Editing a minibinder against Lactobacillus selangorensis acylphosphatase

The target, acylphosphatase from Lactobacillus selangorensis: MKMTQKAVSMKVTGIVQGVGFRWVAQRIANQLHLNGFVRNNPDGTVYTEVVGAEADVNKYIEMISGGPSPSSRVDHVEIHTLNPLPDYKEFKVTF

The starting design, an 85-residue minibinder: MSREEIEAQIEMVEEVLALQKENGKELRAQERQVLRENAAERKRLGGSPSEAEREMRAKVAQFKSEHETYKRALAGFRARLKALQ

The two are predicted to dock like this:
Amino acid sequence: MKMTQKAVSMKVTGIVQGVGFRWVAQRIANQLHLNGFVRNNPDGTVYTEVVGAEADVNKYIEMISGGPSPSSRVDHVEIHTLNPLPDYKEFKVTF
Amino acid sequence: MSREEIEAQIEMVEEVLALQKENGKELRAQERQVLRENAAERKRLGGSPSEAEREMRAKVAQFKSEHETYKRALAGFRARLKALQ
């Protein structure tokens, strides 16, 4: 069975650093079998890219946008579709 | 909060703590590398940390703070669950 693949980048603005956002993002990506990464940016935002089945990528977007950790607050999400699809082999938190 | 909701939070927090443990190994390896690569500059600065070392120290401090937050959350949820038994 063939699944449509999708990749997005997300720049997340809000109360998102120092509140465990990256670890919850990693947990969600692992649950959805998505590859990619998440990192803290120097400007206080969180940046993440994911690739995988379109339905799972869309679910990741939904869960991240909703403020996935108890102490976080997501104020804005800038989303871009990535083409060509990146060739990530795992999901990593990068420092 | 119901028993089922508390149990779900415990599971989520335990998974996050496990992920933090794995990522911590990589962060500590990066910290050691930064310290080695900047030893000459640190000596030239009279023992004061380089900019790269200051940046790494901030990353480690943030990691530690987030880890402590999740450890406290786990203890809190476990206490709340015990109070329901």
């Amino acid at each position: 069975m063939k699944m449509t693949q999708k990749a997005v980048s997300m720049k997340v603005t809000g109360i998102v650093q120092g509140v465990g956002f990256r670890w919850v993002a990693q947990r969600i990506a692992n649950q959805l079998h998505l590859n990619g990464f998440v990192r803290n940016n120097p400007d206080g935002t969180v940046y993440t890219e994911v690739v995988g089945a379109e339905a799972d990528v869309n679910k990741y977007i939904e869960m991240i946008s909703g403020g996935p950790s108890p102490s976080s607050r997501v104020d804005h999400v800038e989303i871009h579709t990535l083409n060509p699809l990146p060739d990530y082999k795992e999901f990593k938190v990068t420092f | 909060m119901s028993r089922e909701e508390i149990e779900a939070q415990i599971e989520m927090v335990e998974e996050v703590l496990a992920l933090q443990k794995e990522n911590g190994k990589e962060l500590r390896a990066q910290e050691r590398q930064v310290l080695r690569e900047n030893a000459a500059e640190r000596k030239r600065l009279g023992g004061s940390p380089s900019e790269a070392e200051r940046e790494m120290r901030a990353k480690v401090a943030q990691f530690k703070s987030e880890h402590e937050t999740y450890k406290r959350a786990l203890a809190g949820f476990r206490a709340r669950l015990k109070a329901l038994q």

The site centres on a target loop, Gln17 to Gly20, and the helix that follows it, which carries Arg22, Trp23, Gln26 and Arg27. Asn40, Val93 and Phe95 of the target lie nearby. The binder meets this surface with two helices, the first lying mainly against Trp23, Gln26 and Arg27 and the second reaching the loop.

All structures here are predicted, and every outcome is computed from their interfaces rather than measured. Each mutant is compared with the reference, meaning the best design so far, which is initially the starting design. Edits always refer to binder positions.

1. What happens with Q20M, in the binder's first helix? The edit is expected to help. Gln20 rests against the target's Trp23, and Met20 does the same. The partner is unchanged, so the likely gain is in the chemistry: a flexible, nonpolar methionine suits an indole ring better than an amide that needs hydrogen-bond partners. This mutant becomes the reference.

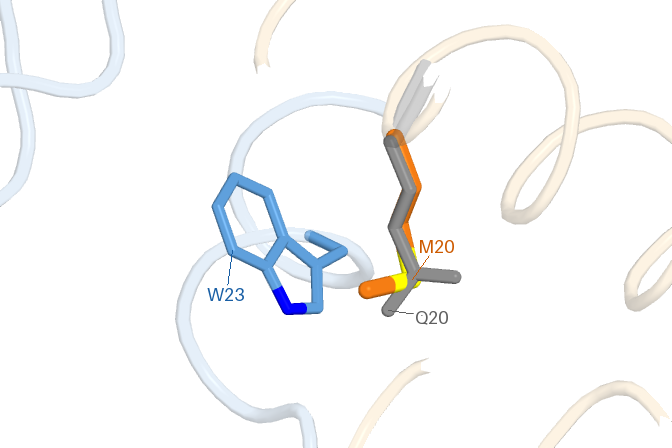
Close-up of Q20M beside the target's Trp23, with the old side chain in gray, the new one in orange and target residues in blue. In every panel, a dashed line is a polar contact in that particular model; the discussion ignores those that don't recur across predictions.

2. How does E15W, in the same helix, fare? It is expected to hurt badly. Glu15 lies along the target's Arg27 and forms a salt bridge with it. Trp15 still touches the arginine but has no charge to pair with it, and a large ring appears to be a poor replacement for that pairing. The reference keeps Glu15.

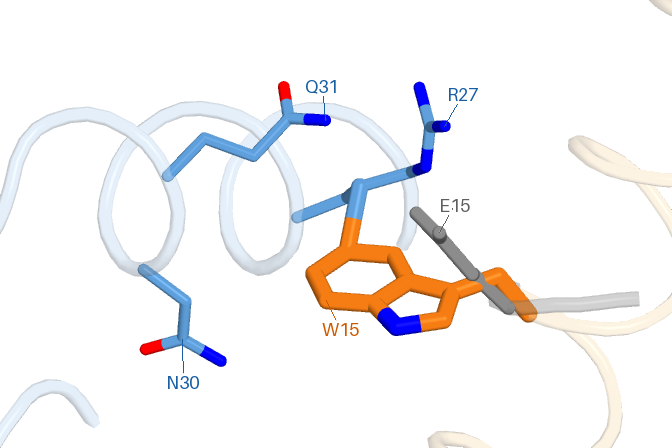
Close-up of E15W with the target's Arg27, Asn30 and Gln31.

3. Does T69G, in the second helix, make a difference? No real change is expected. Neither threonine nor glycine has a steady contact with the target here. The binder's neighbouring Tyr70 gains a hydrogen bond to the backbone of the target's Gly20, but this brings no clear benefit, and the edit is not kept.

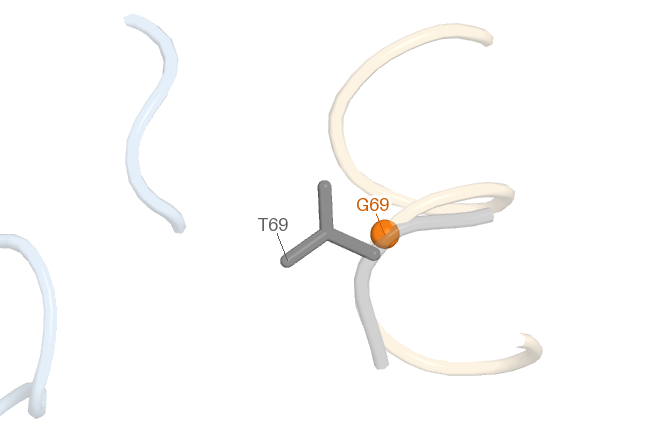
Close-up of T69G, with no target residue near enough to be drawn.

4. What comes of E15I? This edit is expected to hurt a great deal. Position 15 loses both its salt bridge and its packing with the target's Arg27. Ile15 instead meets the target's Met63, while the binder's Met12 picks up the target's Val24, which suggests that the binder has shifted. Tryptophan and isoleucine differ greatly in shape, so the missing negative charge is the simplest explanation for both results. Glu15 stays.

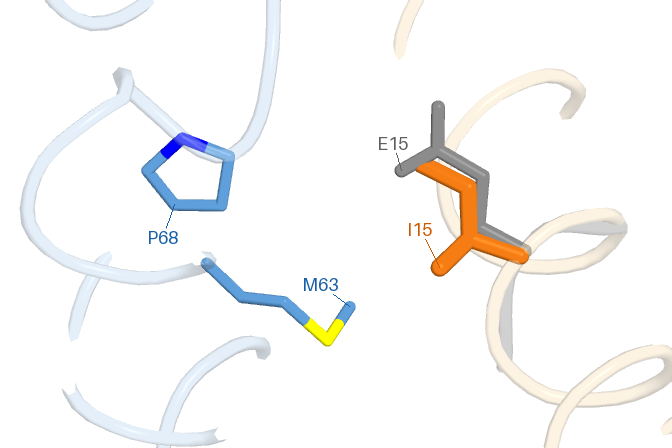
Close-up of E15I with the target's Met63 and Pro68, the old binder laid onto the new pose.

5. What does Q62M do in the second helix? It is expected to help. Gln62 sits against the target's Gly18 and hydrogen-bonds to its Asn40, whereas Met62 keeps only the contact with Gly18. A hydrogen bond that competes with water can be worth little, and a nonpolar side chain may cover the glycine more favorably. Met62 joins Met20 in the new reference.

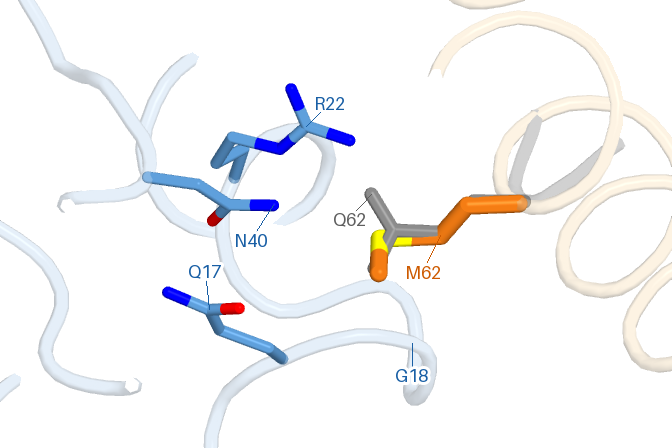
Close-up of Q62M with the target's Gln17, Gly18, Arg22 and Asn40.

6. How does L19M, in the first helix, compare? The prediction is that it hurts. Leu19 and Met19 both lie against the target's Gln26 and Arg27, so the contacts do not explain the loss. Possibly the branched, less flexible leucine fits this spot more snugly. The reference retains Leu19.

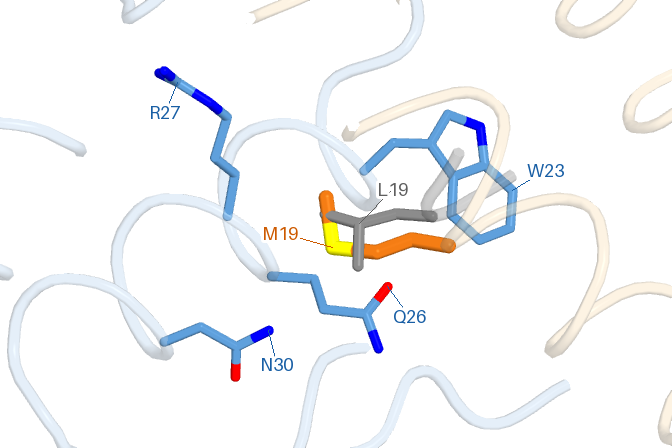
Close-up of L19M with the target's Trp23, Gln26, Arg27 and Asn30.

7. What is the effect of E55Q, in the second helix? It is expected to be neutral. The edit removes a negative charge, but neither Glu55 nor Gln55 engages the target steadily, so there is no pairing to lose. The reference is unchanged.

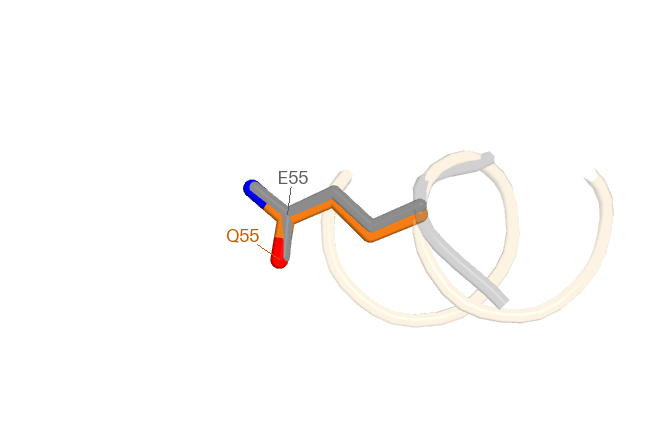
Close-up of E55Q, with no target residue within drawing range.

8. What if M20N and E66Y are made together? The pair is expected to hurt severely. In the reference, Met20 lies on the target's Trp23. Glu66 hydrogen-bonds to the target's backbone at Gly18, Val19 and Gly20, forms a salt bridge with Arg22, and both touches and hydrogen-bonds to Trp23. The mutant cannot be placed on the target with confidence, so its contacts are unknown. Asparagine is shorter and more polar than methionine, and tyrosine is bulky and uncharged where a carboxylate used to fit. Either edit or both could be responsible, and neither is kept.

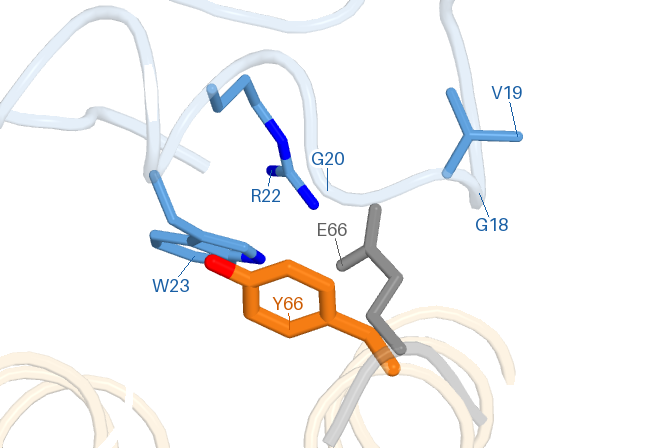
Close-up of E66Y with the target's Gly18, Val19, Gly20, Arg22 and Trp23, the mutant laid onto the earlier design's pose.

9. Where do K59Y and Y70Q, both in the second helix, lead? Together they are expected to hurt considerably. Tyr59 leans on the target's Phe95, as Lys59 does. Tyr70 covers the target's Gly20, but Gln70 only grazes Val19 and Gly20. Elsewhere, the binder's Asn23 loses touch with the target's Val93, Met62 leaves Gly18, and Glu66 loses its hydrogen bond to the Val19 backbone. Removing the ring at position 70 may loosen the hold on the loop, though a part for K59Y cannot be excluded. Both edits are dropped.

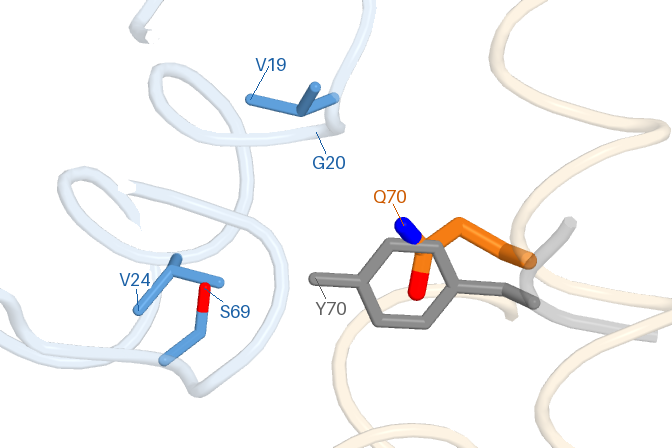
Close-up of Y70Q with the target's Val19, Gly20, Val24 and Ser69.

10. How do E15D and Y70F work out as a pair? They are expected to help. Asp15 is shorter than glutamate but preserves the packing and the salt bridge with the target's Arg27, consistent with the idea that charge matters here. Phe70 stays on the target's Gly20 and also meets Val24, a nonpolar neighbour that may suit a ring without a hydroxyl. The binder's Met12 gains a contact with the target's Pro70 as well. The benefit cannot be assigned to either edit alone, and both pass into the new reference.

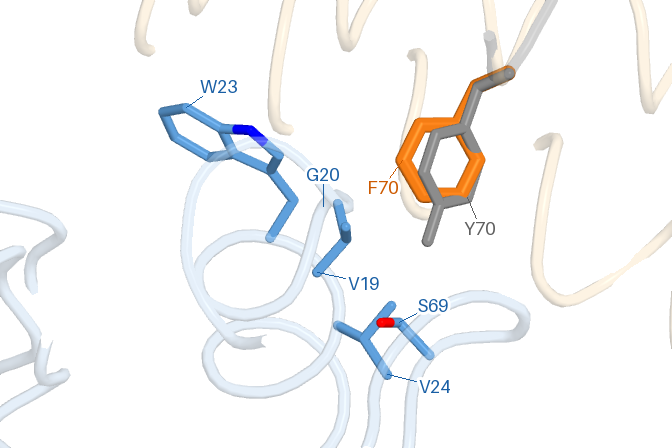
Close-up of Y70F with the target's Val19, Gly20, Trp23, Val24 and Ser69.

11. Does V13I, in the first helix, alter anything? Predicted binding stays about the same. Isoleucine adds a little bulk, but neither it nor valine has a lasting contact with the target at this position. Val13 remains.

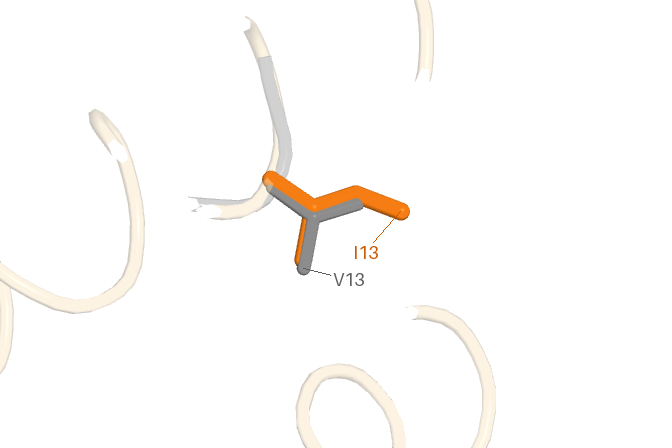
Close-up of V13I, where no target residue is close enough to show.

12. What follows from G76M, in the second helix? It is expected neither to help nor to hurt. Methionine generally favors a helix more than glycine does, but neither holds a contact with the target here. The binder's Met12 loses the target's Pro70 at no evident cost, suggesting that this contact is minor. The edit is not carried forward.

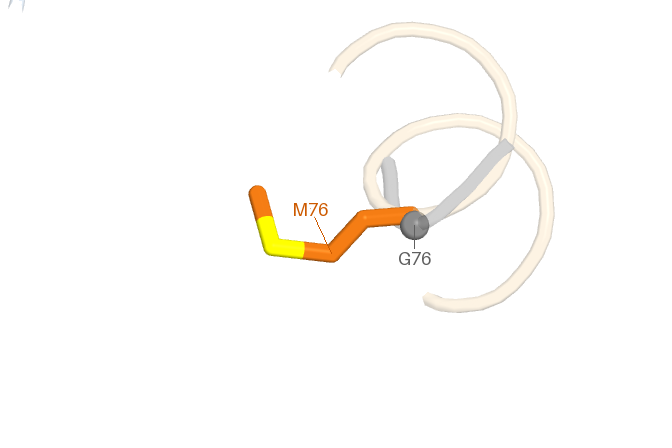
Close-up of G76M, with no target residue near enough to appear.

13. What about K82A, near the binder's C-terminus? The expected effect is negligible. Lys82 has no steady partner on the target, and neither does Ala82, so trimming the side chain and its charge takes nothing from the interface. The reference keeps its lysine.

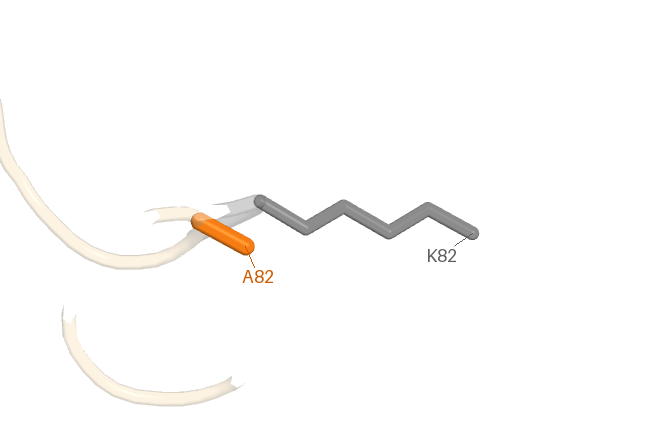
Close-up of K82A, with no target residue in drawing range.

14. How does Q33R, in the first helix, turn out? It is expected to make little difference. Arginine brings length and a positive charge, yet like Gln33 it finds no regular partner on the target. The edit is left out.

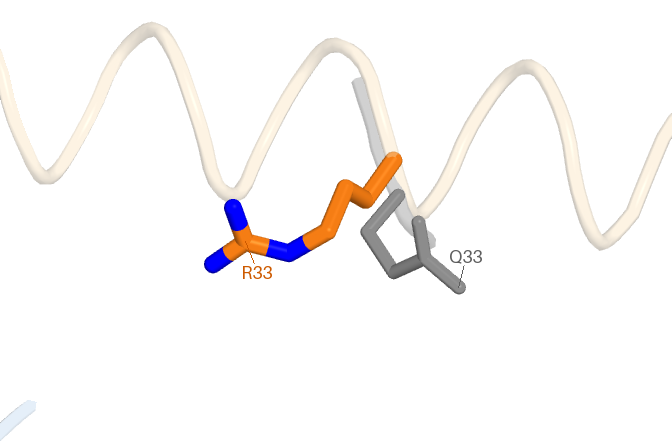
Close-up of Q33R, where no target residue lies close enough to be drawn.

15. What does A75K do in the second helix? The mutant is predicted to be on a par with the reference. Neither the small alanine nor the long, charged lysine makes steady contact with the target, which probably explains the indifference. Ala75 stays.

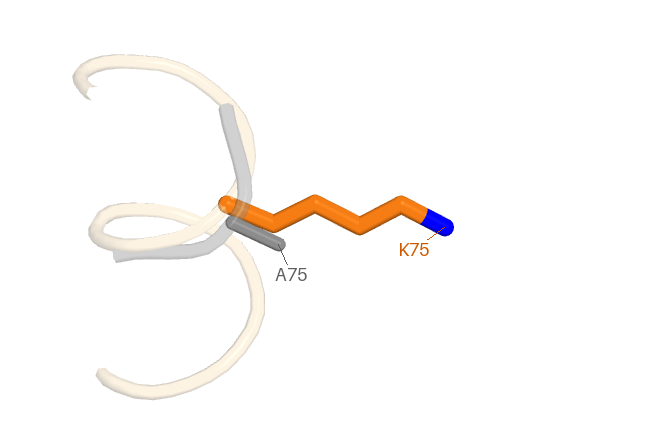
Close-up of A75K, with no target residue near enough to show.

16. What is the result of E11D, in the first helix? No appreciable change is expected. Glu11 only brushes the target's Arg27, and the shorter Asp11 does likewise. Unlike the acid at position 15, neither forms a salt bridge with it. The reference stands.

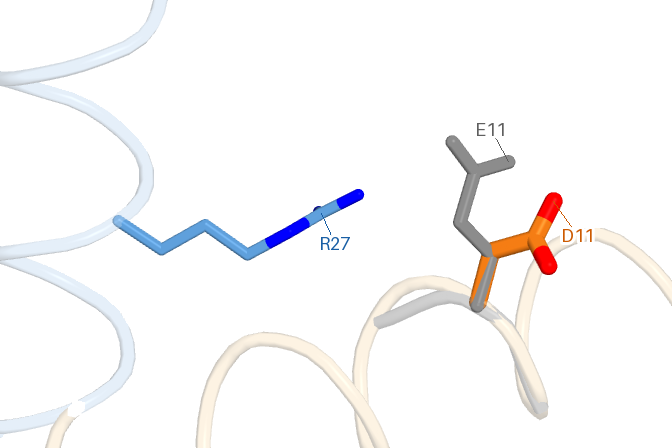
Close-up of E11D with the target's Arg27.

17. How does E66Q fare in the second helix? It is expected to hurt heavily. Gln66 still touches the target's Gly18 and hydrogen-bonds to Trp23. However, it loses the salt bridge with Arg22, the packing on Gly20 and the hydrogen bonds to the backbone of Gly18, Val19 and Gly20. The binder's Met62 also comes away from Gly18. Glutamine is almost the same size as glutamate, so the charge is the likely cause: backbone NH groups beside an arginine make a natural cradle for an anion. This fits the result for the mutant containing E66Y, although this edit is the one that isolates the position. Glu66 is retained.

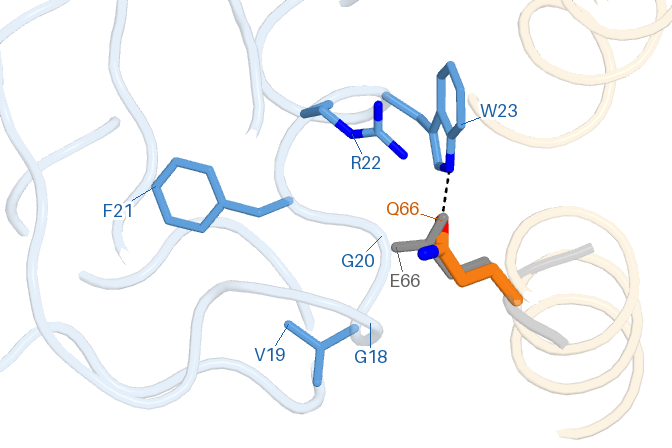
Close-up of E66Q with the target's Gly18, Val19, Gly20, Phe21, Arg22 and Trp23.

18. What happens with E11H, in the first helix? It is expected to leave binding much as it is. His11, like Glu11, makes only glancing contact with the target's Arg27, so the negative charge seems dispensable here. The binder's Met12 again loses the target's Pro70 without a clear penalty. The edit is not adopted.

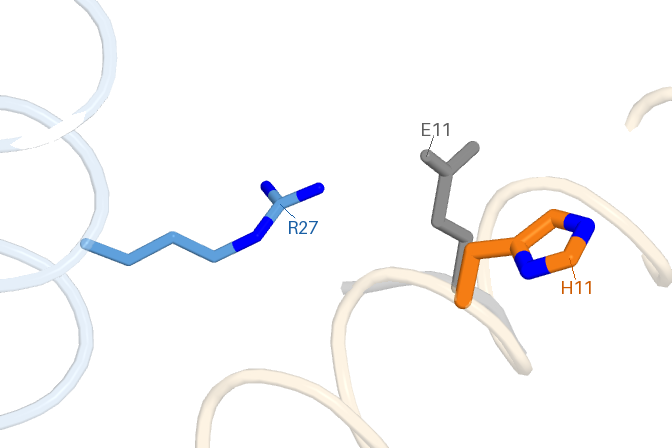
Close-up of E11H with the target's Arg27.

The best design overall is the mutant from trial 10, which carries E15D, Q20M, Q62M and Y70F. Its interface is modelled with confidence, and it is predicted to bind far better than the starting design.

Its sequence: MSREEIEAQIEMVEDVLALMKENGKELRAQERQVLRENAAERKRLGGSPSEAEREMRAKVAMFKSEHETFKRALAGFRARLKALQ

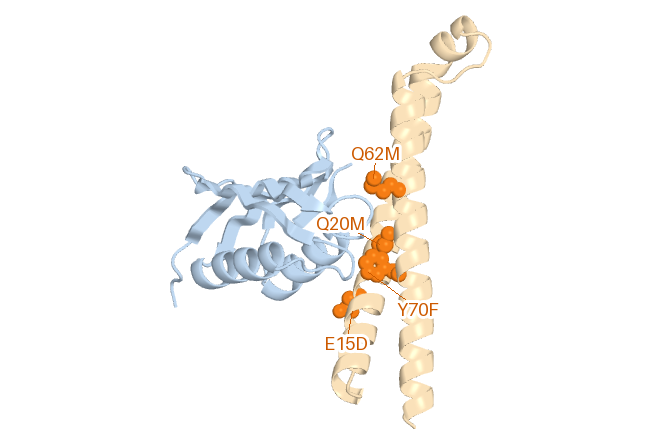
The whole final complex, with the target in pale blue, the binder in pale orange and the side chains that differ from the start as orange spheres.

What does this target want from a binder? Above all, the predictions favor two well-placed acids. One is glutamate at binder position 66, which engages the target's Gly18 to Gly20 backbone, Arg22 and Trp23. The other is aspartate or glutamate at position 15, paired with the target's Arg27.

Around these, the predictions favor nonpolar side chains: methionine at 20 against the target's Trp23, methionine at 62 against Gly18, and leucine at 19 against Gln26 and Arg27. Phenylalanine at 70, over Gly20 and Val24, also belongs to the best design, though it is tested only together with E15D. The binder's Met12, Val16, Asn23, Leu27, Lys59 and Phe63 complete the modelled interface, but none is edited on its own.

The predictions argue against removing the charge at 15 or 66, even with a close match such as glutamine at 66, and against methionine at 19. The pairs M20N with E66Y and K59Y with Y70Q are also strongly disfavored. The edits tried at the edge of the interface or outside it, at 11, 13, 33, 55, 69, 75, 76 and 82, offer little predicted gain or loss.